# Fitting a nanobody to the helical face of YciH

A glutamate projects from a helix of YciH, the bacterial stress response translation initiation inhibitor, with a leucine beside it and a phenylalanine one turn away. This mixed charged and hydrophobic surface was the site for a 126-residue nanobody. Every structure and binding effect described here was computed, and none was measured.

Target sequence: MASRTVYSTAHGRICPRCGWPDANCQCSSNRPANEPLPSRIVAKLRMEKKGRGGKMVTVIDGLPRNDEFLKELAHELKRSCGTGGTVIGGGIELRGDLRDRLREVLAQKGFTVKG

Starting binder: QVQLVESGGGLVQAGDSLRLSCAASGRGIDDLDHAWFRQAPGKEREFVAAISEKGYFTYYADSVRGRFTISKDNAKNTVNLRMNSLKSEDTAIYYCAADRDGDILGARRSENWAYWGQGTQVTVSS

Folding the sequences together gives this model.
């Protein structure tokens, strides 16, 4: 989460994670997002095929860019659906075709669900 | 090893408000899902409200929606139930429950919750 600052006489502050000067640090593109949650969240469901085997995954898009929220939501959805999954750039990916189940689960959590 | 202690119950009149608190020890409240259940005399224990580990998701029984509010106070390590517009049918022993991996969709079933407090009596007279 928080990184400690390292100082260099040649370059000023150096980011301890990536080794670049703070002015050129690339870590900010990967720092946790903390967007405030809107009063209404529209979750958009879609199917994708992944990998050589064409394994089906269900993707949930439209979610707030808030890492703590997404982690909590993903944790609850994996338990509720009995499957694996991960947070992906403002969305959640779950193994399997789970659209019917996710409509039920997300509606219970107060989402508007499309897809 | 989680211990839960409810407080704030009492005798009130219909239309009054009351706030219940559930103090947790052993773990922080932000590490557990929490719920309130209640049991009226002669009835089975029924779901009232639930709140997710970090507090982003809340659920309410239809009978209390719009009147009751569940919340977490991380500074006091408590889970609270604000009860407005109380009715005589709200009379019950109120129980705080917690679980590490509670299934919020299944929150209405008491067997899905591992830890329980001893309860606090709420009596609503007309």
């Amino acid at each position: 989460m928080a990184s400690r600052t390292v100082y260099s006489t040649a370059h000023g502050r150096i980011c301890p994670r990536c080794g670049w000067p703070d002015a050129n640090c690339q870590c900010s593109s990967n720092r946790p997002a903390n967007e405030p949650l809107p009063s209404r969240i529209v979750a958009k469901l879609r199917m994708e095929k992944k990998g050589r085997g064409g394994k089906m995954v269900t993707v949930i898009d439209g979610l707030p860019r808030n890492d703590e929220f997404l982690k909590e939501l993903a944790h609850e959805l994996k338990r509720s659906c009995g499957t694996g999954g991960t947070v992906i750039g403002g969305g959640i990916e779950l193994r399997g075709d789970l659209r019917d189940r996710l409509r039920e689960v997300l509606a219970q959590k107060g989402f508007t669900v499309k897809g | 090893q989680v211990q839960l202690v409810e407080s704030g119950g009492g005798l009130v009149q219909a239309g009054d408000s009351l706030r219940l608190s559930c103090a947790a020890s052993g773990r922080g409240i932000d590490d557990l899902d929490h719920a309130w259940f209640r049991q009226a005399p002669g009835k089975e224990r029924e779901f009232v409200a639930a709140i997710s580990e970090k507090g982003y998701f809340t659920y309410y029984a239809d009978s209390v929606r719009g009147r009751f509010t569940i919340s977490k106070d991380n500074a006091k390590n408590t889970v609270n139930l604000r009860m407005n517009s109380l009715k005589s049918e709200d009379t019950a022993i109120y129980y705080c429950a917690a679980d590490r991996d509670g299934d919020i969709l299944g929150a209405r079933r008491s067997e899905n919750w591992a830890y329980w407090g001893q309860g606090t009596q709420v009596t609503v007279s007309s």

Residues are numbered sequentially along each chain, without an antibody numbering scheme, which makes that target glutamate Glu72. The starting binder had no reliably predicted position on YciH. At each step, a script made substitutions in the best design so far.

## The CDR2 and CDR3 loops

Step 1 introduced Y59E/D101E/I104K, which weakened the predicted association relative to the starting binder. The substitutions put an acid in CDR2, lengthened another in CDR3 and replaced a hydrophobic CDR3 side chain with lysine. Neither design could be placed reliably, so contacts offered no explanation, and the starting sequence was retained.

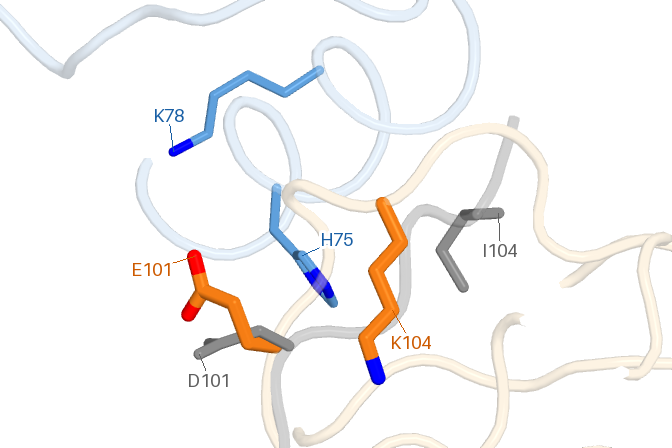
D101E and I104K near target His75 and Lys78, with the old binder laid onto the new pose, old side chains in gray, new ones in orange and target residues in blue. Here and below, any dashes link polar atoms that lie close in one sampled model; the discussion ignores those that don't recur across predictions.

In step 2, I104V on the binder sent predicted binding up, and it was kept. With one methylene group fewer in CDR3, the binder took a defined position, in which its Val104 grazed target Glu76. So light a contact hardly explained the gain, although the smaller side chain may have let the loop settle.

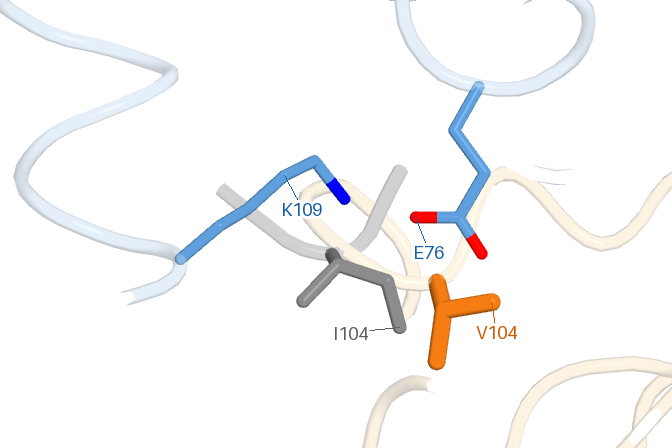
I104V beside target Glu76 and Lys109.

Judged against the best design so far, K54L in step 3 conferred diminished predicted binding. Binder Lys54 had rested against target Glu68 and Glu72, with a backbone hydrogen bond to the latter. With leucine, the placement became uncertain. A positive charge beside these acids may have mattered in this particular background, and lysine stayed.

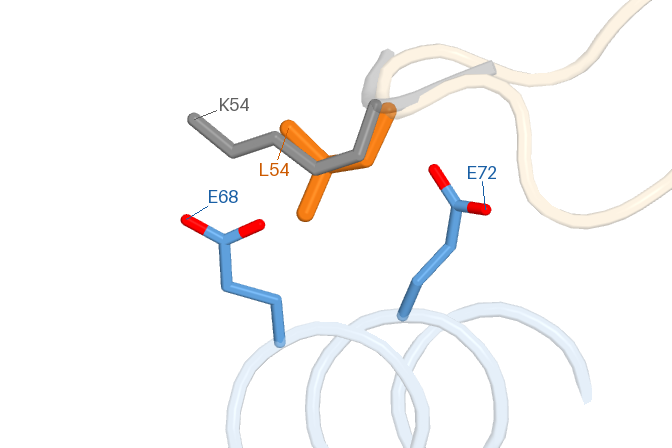
K54L beside target Glu68 and Glu72.

The step 4 variant, S52T/K54R/F57Y/D101F, gave a large loss of predicted affinity and was discarded. Binder Ser52 had hydrogen-bonded to target Glu72, and binder Phe57 had nestled among target Phe69, Leu73, Phe111 and their charged neighbours. Binder Asp101 had formed a hydrogen bond with target His75 and a salt bridge with target Arg79. The variant had no dependable placement. Pushing a hydroxyl into a hydrophobic patch or removing the salt bridge could have been costly, but the four effects were not separated.

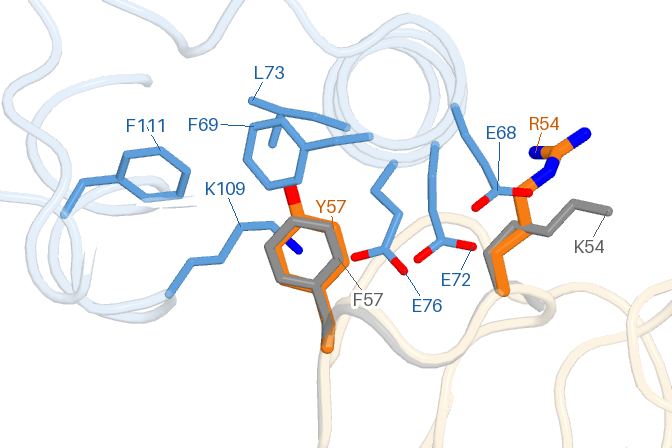
F57Y and K54R, laid onto the earlier design's pose, near target Glu68, Phe69, Glu72, Leu73 and Phe111.

After H34F/E53R/K54L/G102Q in step 5, predicted binding improved, and all four substitutions were carried forward. Binder Glu53 had only brushed target Glu72, whereas Arg53 made a backbone hydrogen bond to it, as did binder Gly55. Removing an acid beside an acidic helix plausibly eased repulsion. Binder Leu54, unfavorable alone in step 3, now kept the contacts of lysine, perhaps because Arg53 supplied a positive charge nearby.

Binder Phe34 made no lasting contact, and binder Gln102 lightly met target Arg79. Binder Asp101 gained a backbone hydrogen bond to that arginine and binder Leu105 reached target Gln108, while binder Phe57 lost touch with target Lys109. No single substitution could be credited.

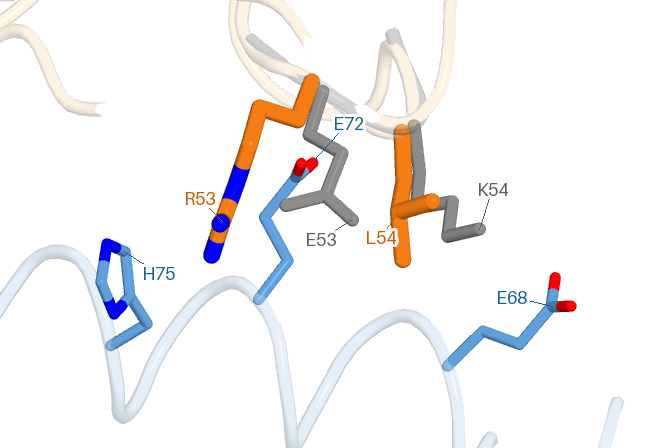
K54L and E53R beside target Glu68, Glu72 and His75.

## CDR3 and the surface around target Ser80

Relative to the best design so far, I29V/G106Y/S110P in step 6 strengthened the modelled association and was adopted. Binder positions 29 and 110 made no persistent contact before or after. Binder Gly106 had made none either, but the tyrosine skimmed target Ser80, Arg101, Glu104, Val105 and Gln108. A ring tipped with a hydroxyl suits such a partly polar surface, although the other substitutions could have helped by shaping the loops.

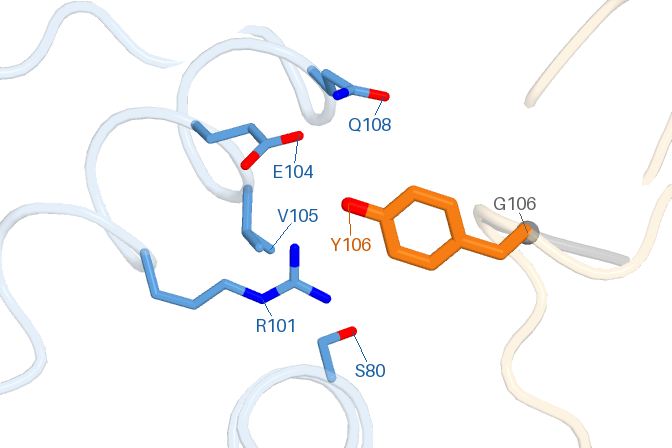
G106Y near target Ser80, Arg101, Glu104, Val105 and Gln108.

In step 7, D103L on the binder sent predicted binding far down, and it was rejected. Binder Asp103 had hydrogen-bonded to target Ser80. Leucine has a similar branched shape, but its side chain cannot accept a hydrogen bond, and the variant lost its defined position. The site therefore appeared to need the polarity of aspartate.

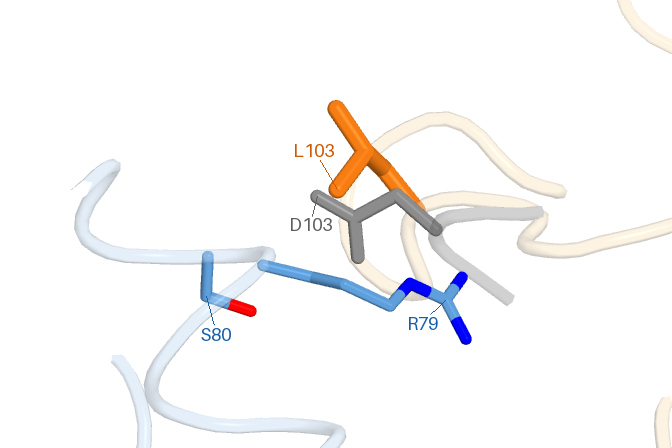
D103L beside target Arg79 and Ser80.

Judged against the best design so far, L54K/Y106L/A107G in step 8 conferred weaker expected binding and was dropped. Binder Lys54 met target Glu68 and Glu72 just as leucine had. Binder Leu106 leaned on target Ser80 but lacked the reach of tyrosine, and binder position 107 remained without steady contact. Hydrogen bonds from binder Gly55 to target Glu72 and from binder Tyr59 to target Glu76 disappeared, and binder Asp103 came close to the like charge of that same Glu76. The cost seemed to be spread over both loops.

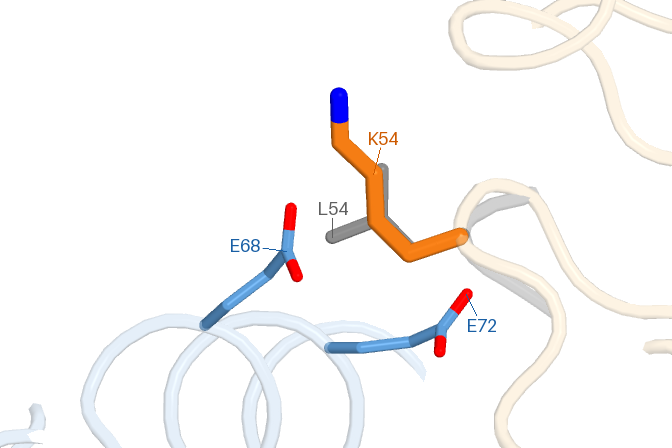
L54K beside target Glu68 and Glu72.

## The aromatic side chains and their neighbours

The step 9 variant, Y56A/Y59R/D103T, showed a large loss of computed affinity and was not kept. Binder Tyr56 had lain against target Leu37, Glu68, Phe69 and Glu72, a surface that alanine is too small to cover. Binder Tyr59 had hydrogen-bonded to target Glu76 and Lys109, and binder Asp103 to target Ser80. With all three replaced, no trustworthy placement remained, and any of them might have been responsible.

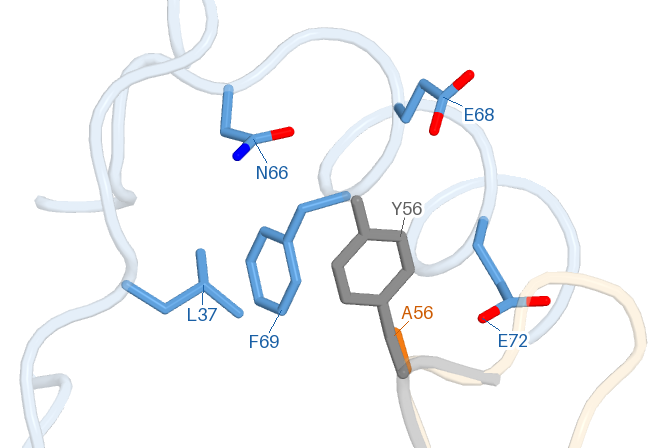
Y56A, laid onto the earlier design's pose, near target Leu37, Asn66, Glu68, Phe69 and Glu72.

After Q102V/Y106T/R109G in step 10, predicted binding deteriorated, so the step 6 design stood. Binder Val102 brushed target Arg79 as glutamine had, and binder position 109 had no steady partner in either form. The short threonine at binder position 106 lost the light contacts of the tyrosine, which was the most visible candidate for the decline.

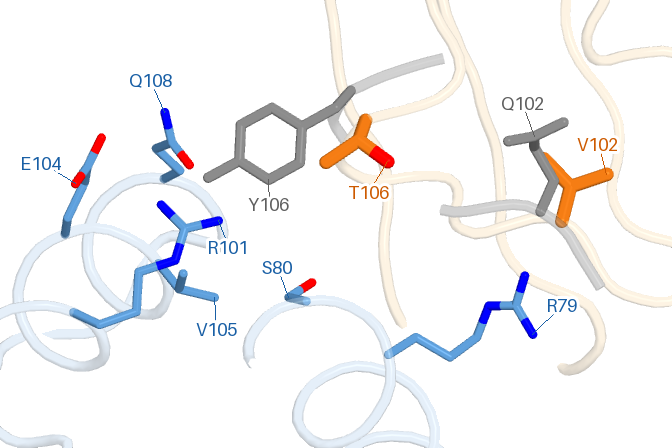
Y106T and Q102V near target Arg79, Ser80, Val105 and Gln108.

Relative to the best design so far, F57R/D103P/L105R in step 11 greatly weakened the predicted association and was set aside. Binder Phe57 had fitted against target Phe69, Glu72, Leu73, Glu76 and Phe111, and binder Leu105 against target Gln108. Arginine put a charge in place of each hydrophobic side chain, while proline removed the aspartate that had bonded to target Ser80 and restricted the backbone. The binder could no longer be placed with confidence, and each substitution was a plausible cause.

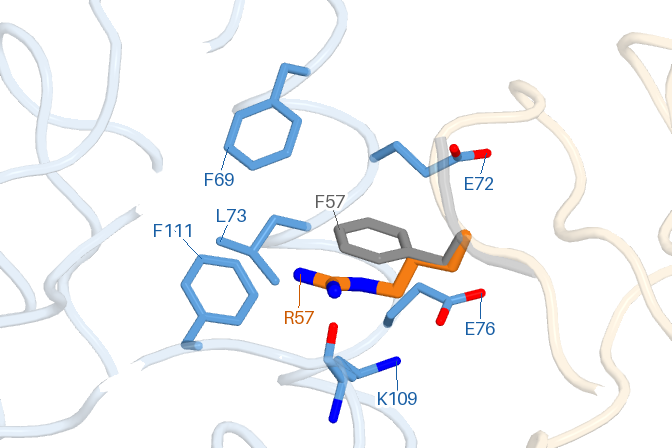
F57R, laid onto the earlier design's pose, near target Phe69, Glu72, Leu73, Glu76, Lys109 and Phe111.

In step 12, R53Y/Y56H/D101Q on the binder sent modelled binding sharply down, and it was discarded. Most contacts nevertheless survived. Binder Tyr53 kept the backbone hydrogen bond to target Glu72 and also pressed against it. Binder His56 retained the partners of tyrosine and added a hydrogen bond to the same glutamate, while binder Asp103 settled against target Ser80.

Binder Gln101, however, kept only its backbone hydrogen bond to target Arg79, losing the salt bridge and packing there as well as the hydrogen bond to target His75. Those losses may have contributed, but the contacts did not fully explain so large a fall.

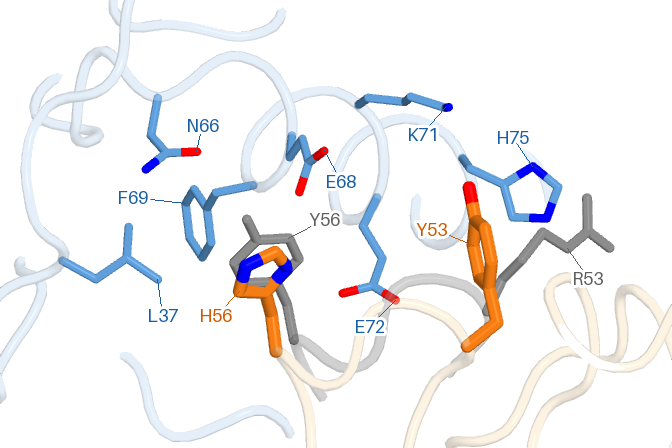
Y56H and R53Y near target Leu37, Glu68, Phe69, Glu72 and His75.

Judged against the best design so far, R53Y/L54I/V104Q in step 13 conferred much poorer predicted binding and was rejected. Binder Arg53 and Leu54 had made backbone hydrogen bonds to target Glu72, and binder Val104 had just reached target Glu76. The variant had no reliable placement. R53Y was shared with step 12, which suggested that arginine suited this acidic region better, but that substitution was never tested alone.

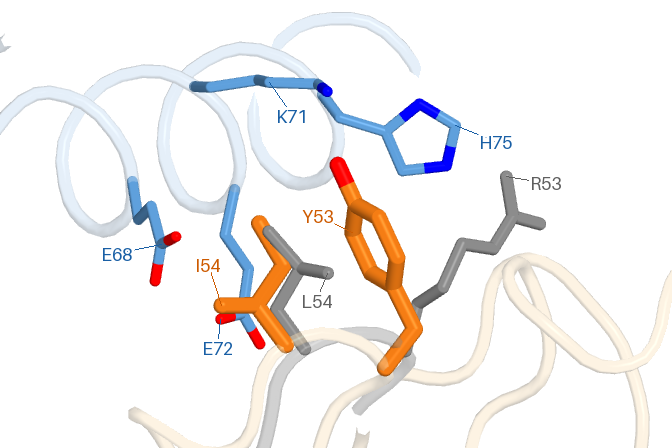
R53Y and L54I near target Glu68, Lys71, Glu72 and His75.

## CDR3 between the target helices

The step 14 variant, Y106G, gave a loss of predicted affinity, and tyrosine was retained. Glycine gave up the glancing contacts that ran from target Ser80 to Gln108, and binder Asp103 also lost its hydrogen bond to target Ser80. This reversal isolated one substitution from step 6 and indicated that the tyrosine itself contributed, possibly by steadying the neighbouring part of the loop.

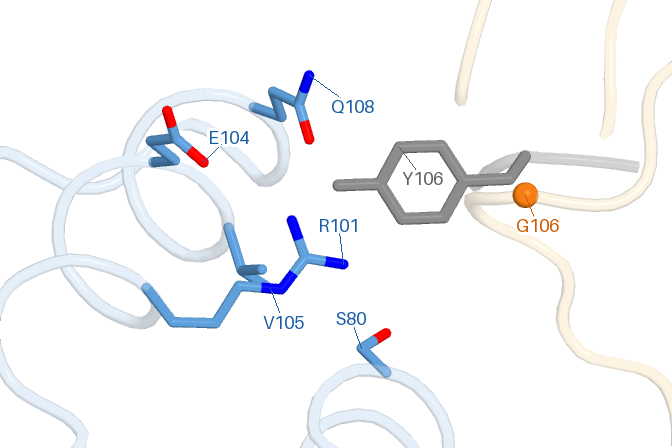
Y106G near target Ser80, Arg101, Glu104, Val105 and Gln108.

After D99E/Q102G/N112D in step 15, predicted binding improved, and the substitutions were kept. Binder Gly102 formed a backbone hydrogen bond to target Arg79, which glutamine had only grazed. The conformational freedom of glycine may have allowed this, although the same residue had made no steady contact before step 5. Binder positions 99 and 112 remained without lasting contacts, but indirect effects could not be excluded. The gain came despite the loss of hydrogen bonds from binder Tyr59 to target Glu76 and from binder Asp101 to target His75.

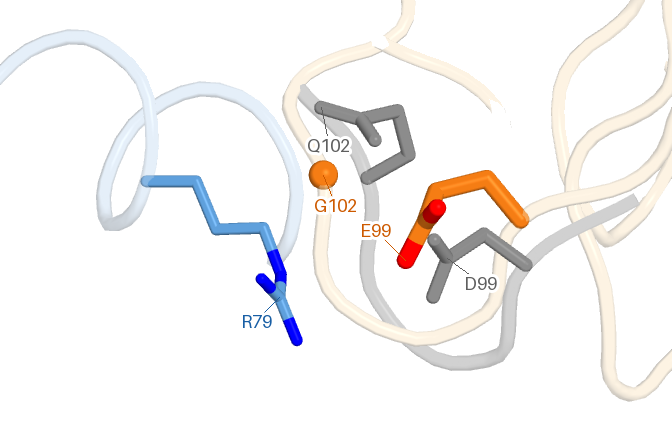
Q102G and D99E shown with target Arg79.

## The whole interface

The step 15 design was the best overall, with a confidently modelled interface and far better predicted binding than the starting binder. It carried I29V/H34F/E53R/K54L/D99E/I104V/G106Y/S110P/N112D, with position 102 back at its original glycine.

Final binder: QVQLVESGGGLVQAGDSLRLSCAASGRGVDDLDFAWFRQAPGKEREFVAAISRLGYFTYYADSVRGRFTISKDNAKNTVNLRMNSLKSEDTAIYYCAAERDGDVLYARRPEDWAYWGQGTQVTVSS

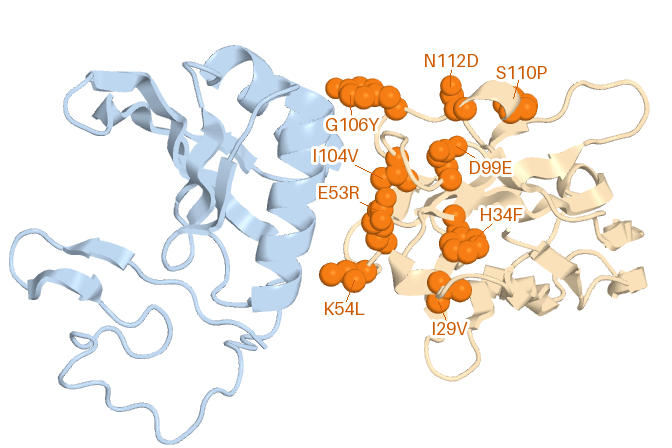
The final complex, with the target in pale blue, the binder in pale orange and side chains that differ from the start as orange spheres.

## What YciH wants from a binder

The predictions favored a CDR2 that wrapped target Glu72 in hydrogen bonds, from binder Ser52 and the backbone of positions 53 to 56. Arginine at binder position 53 and leucine at 54 were favored as part of a group, whereas that leucine alone was not. Aromatic side chains covered the adjoining hydrophobic surface, with binder Tyr56 against target Leu37 and Phe69, and binder Phe57 against target Phe69, Leu73 and Phe111. Binder Tyr59 added a hydrogen bond to target Lys109.

In CDR3, the favored arrangement had a flexible Gly102 bonding to target Arg79, a polar Asp103 bonding to target Ser80, and a compact valine at binder position 104. The hydrophobic binder Leu105 lay against target Val105, Gln108 and Lys109, and binder Tyr106 hydrogen-bonded to target Gln108.

The clearest substitutions to avoid, each predicted to weaken binding on its own, were leucine at binder position 103 and glycine at 106. Replacing binder Tyr56, Phe57 or Asp101, or putting tyrosine at position 53, accompanied large predicted losses, though only in combinations, and Asp101 was not among the final contacts. Like charges remained close between binder Asp33 and target Glu76 and between binder Arg53 and target Arg79, and no step isolated the effect of relieving them.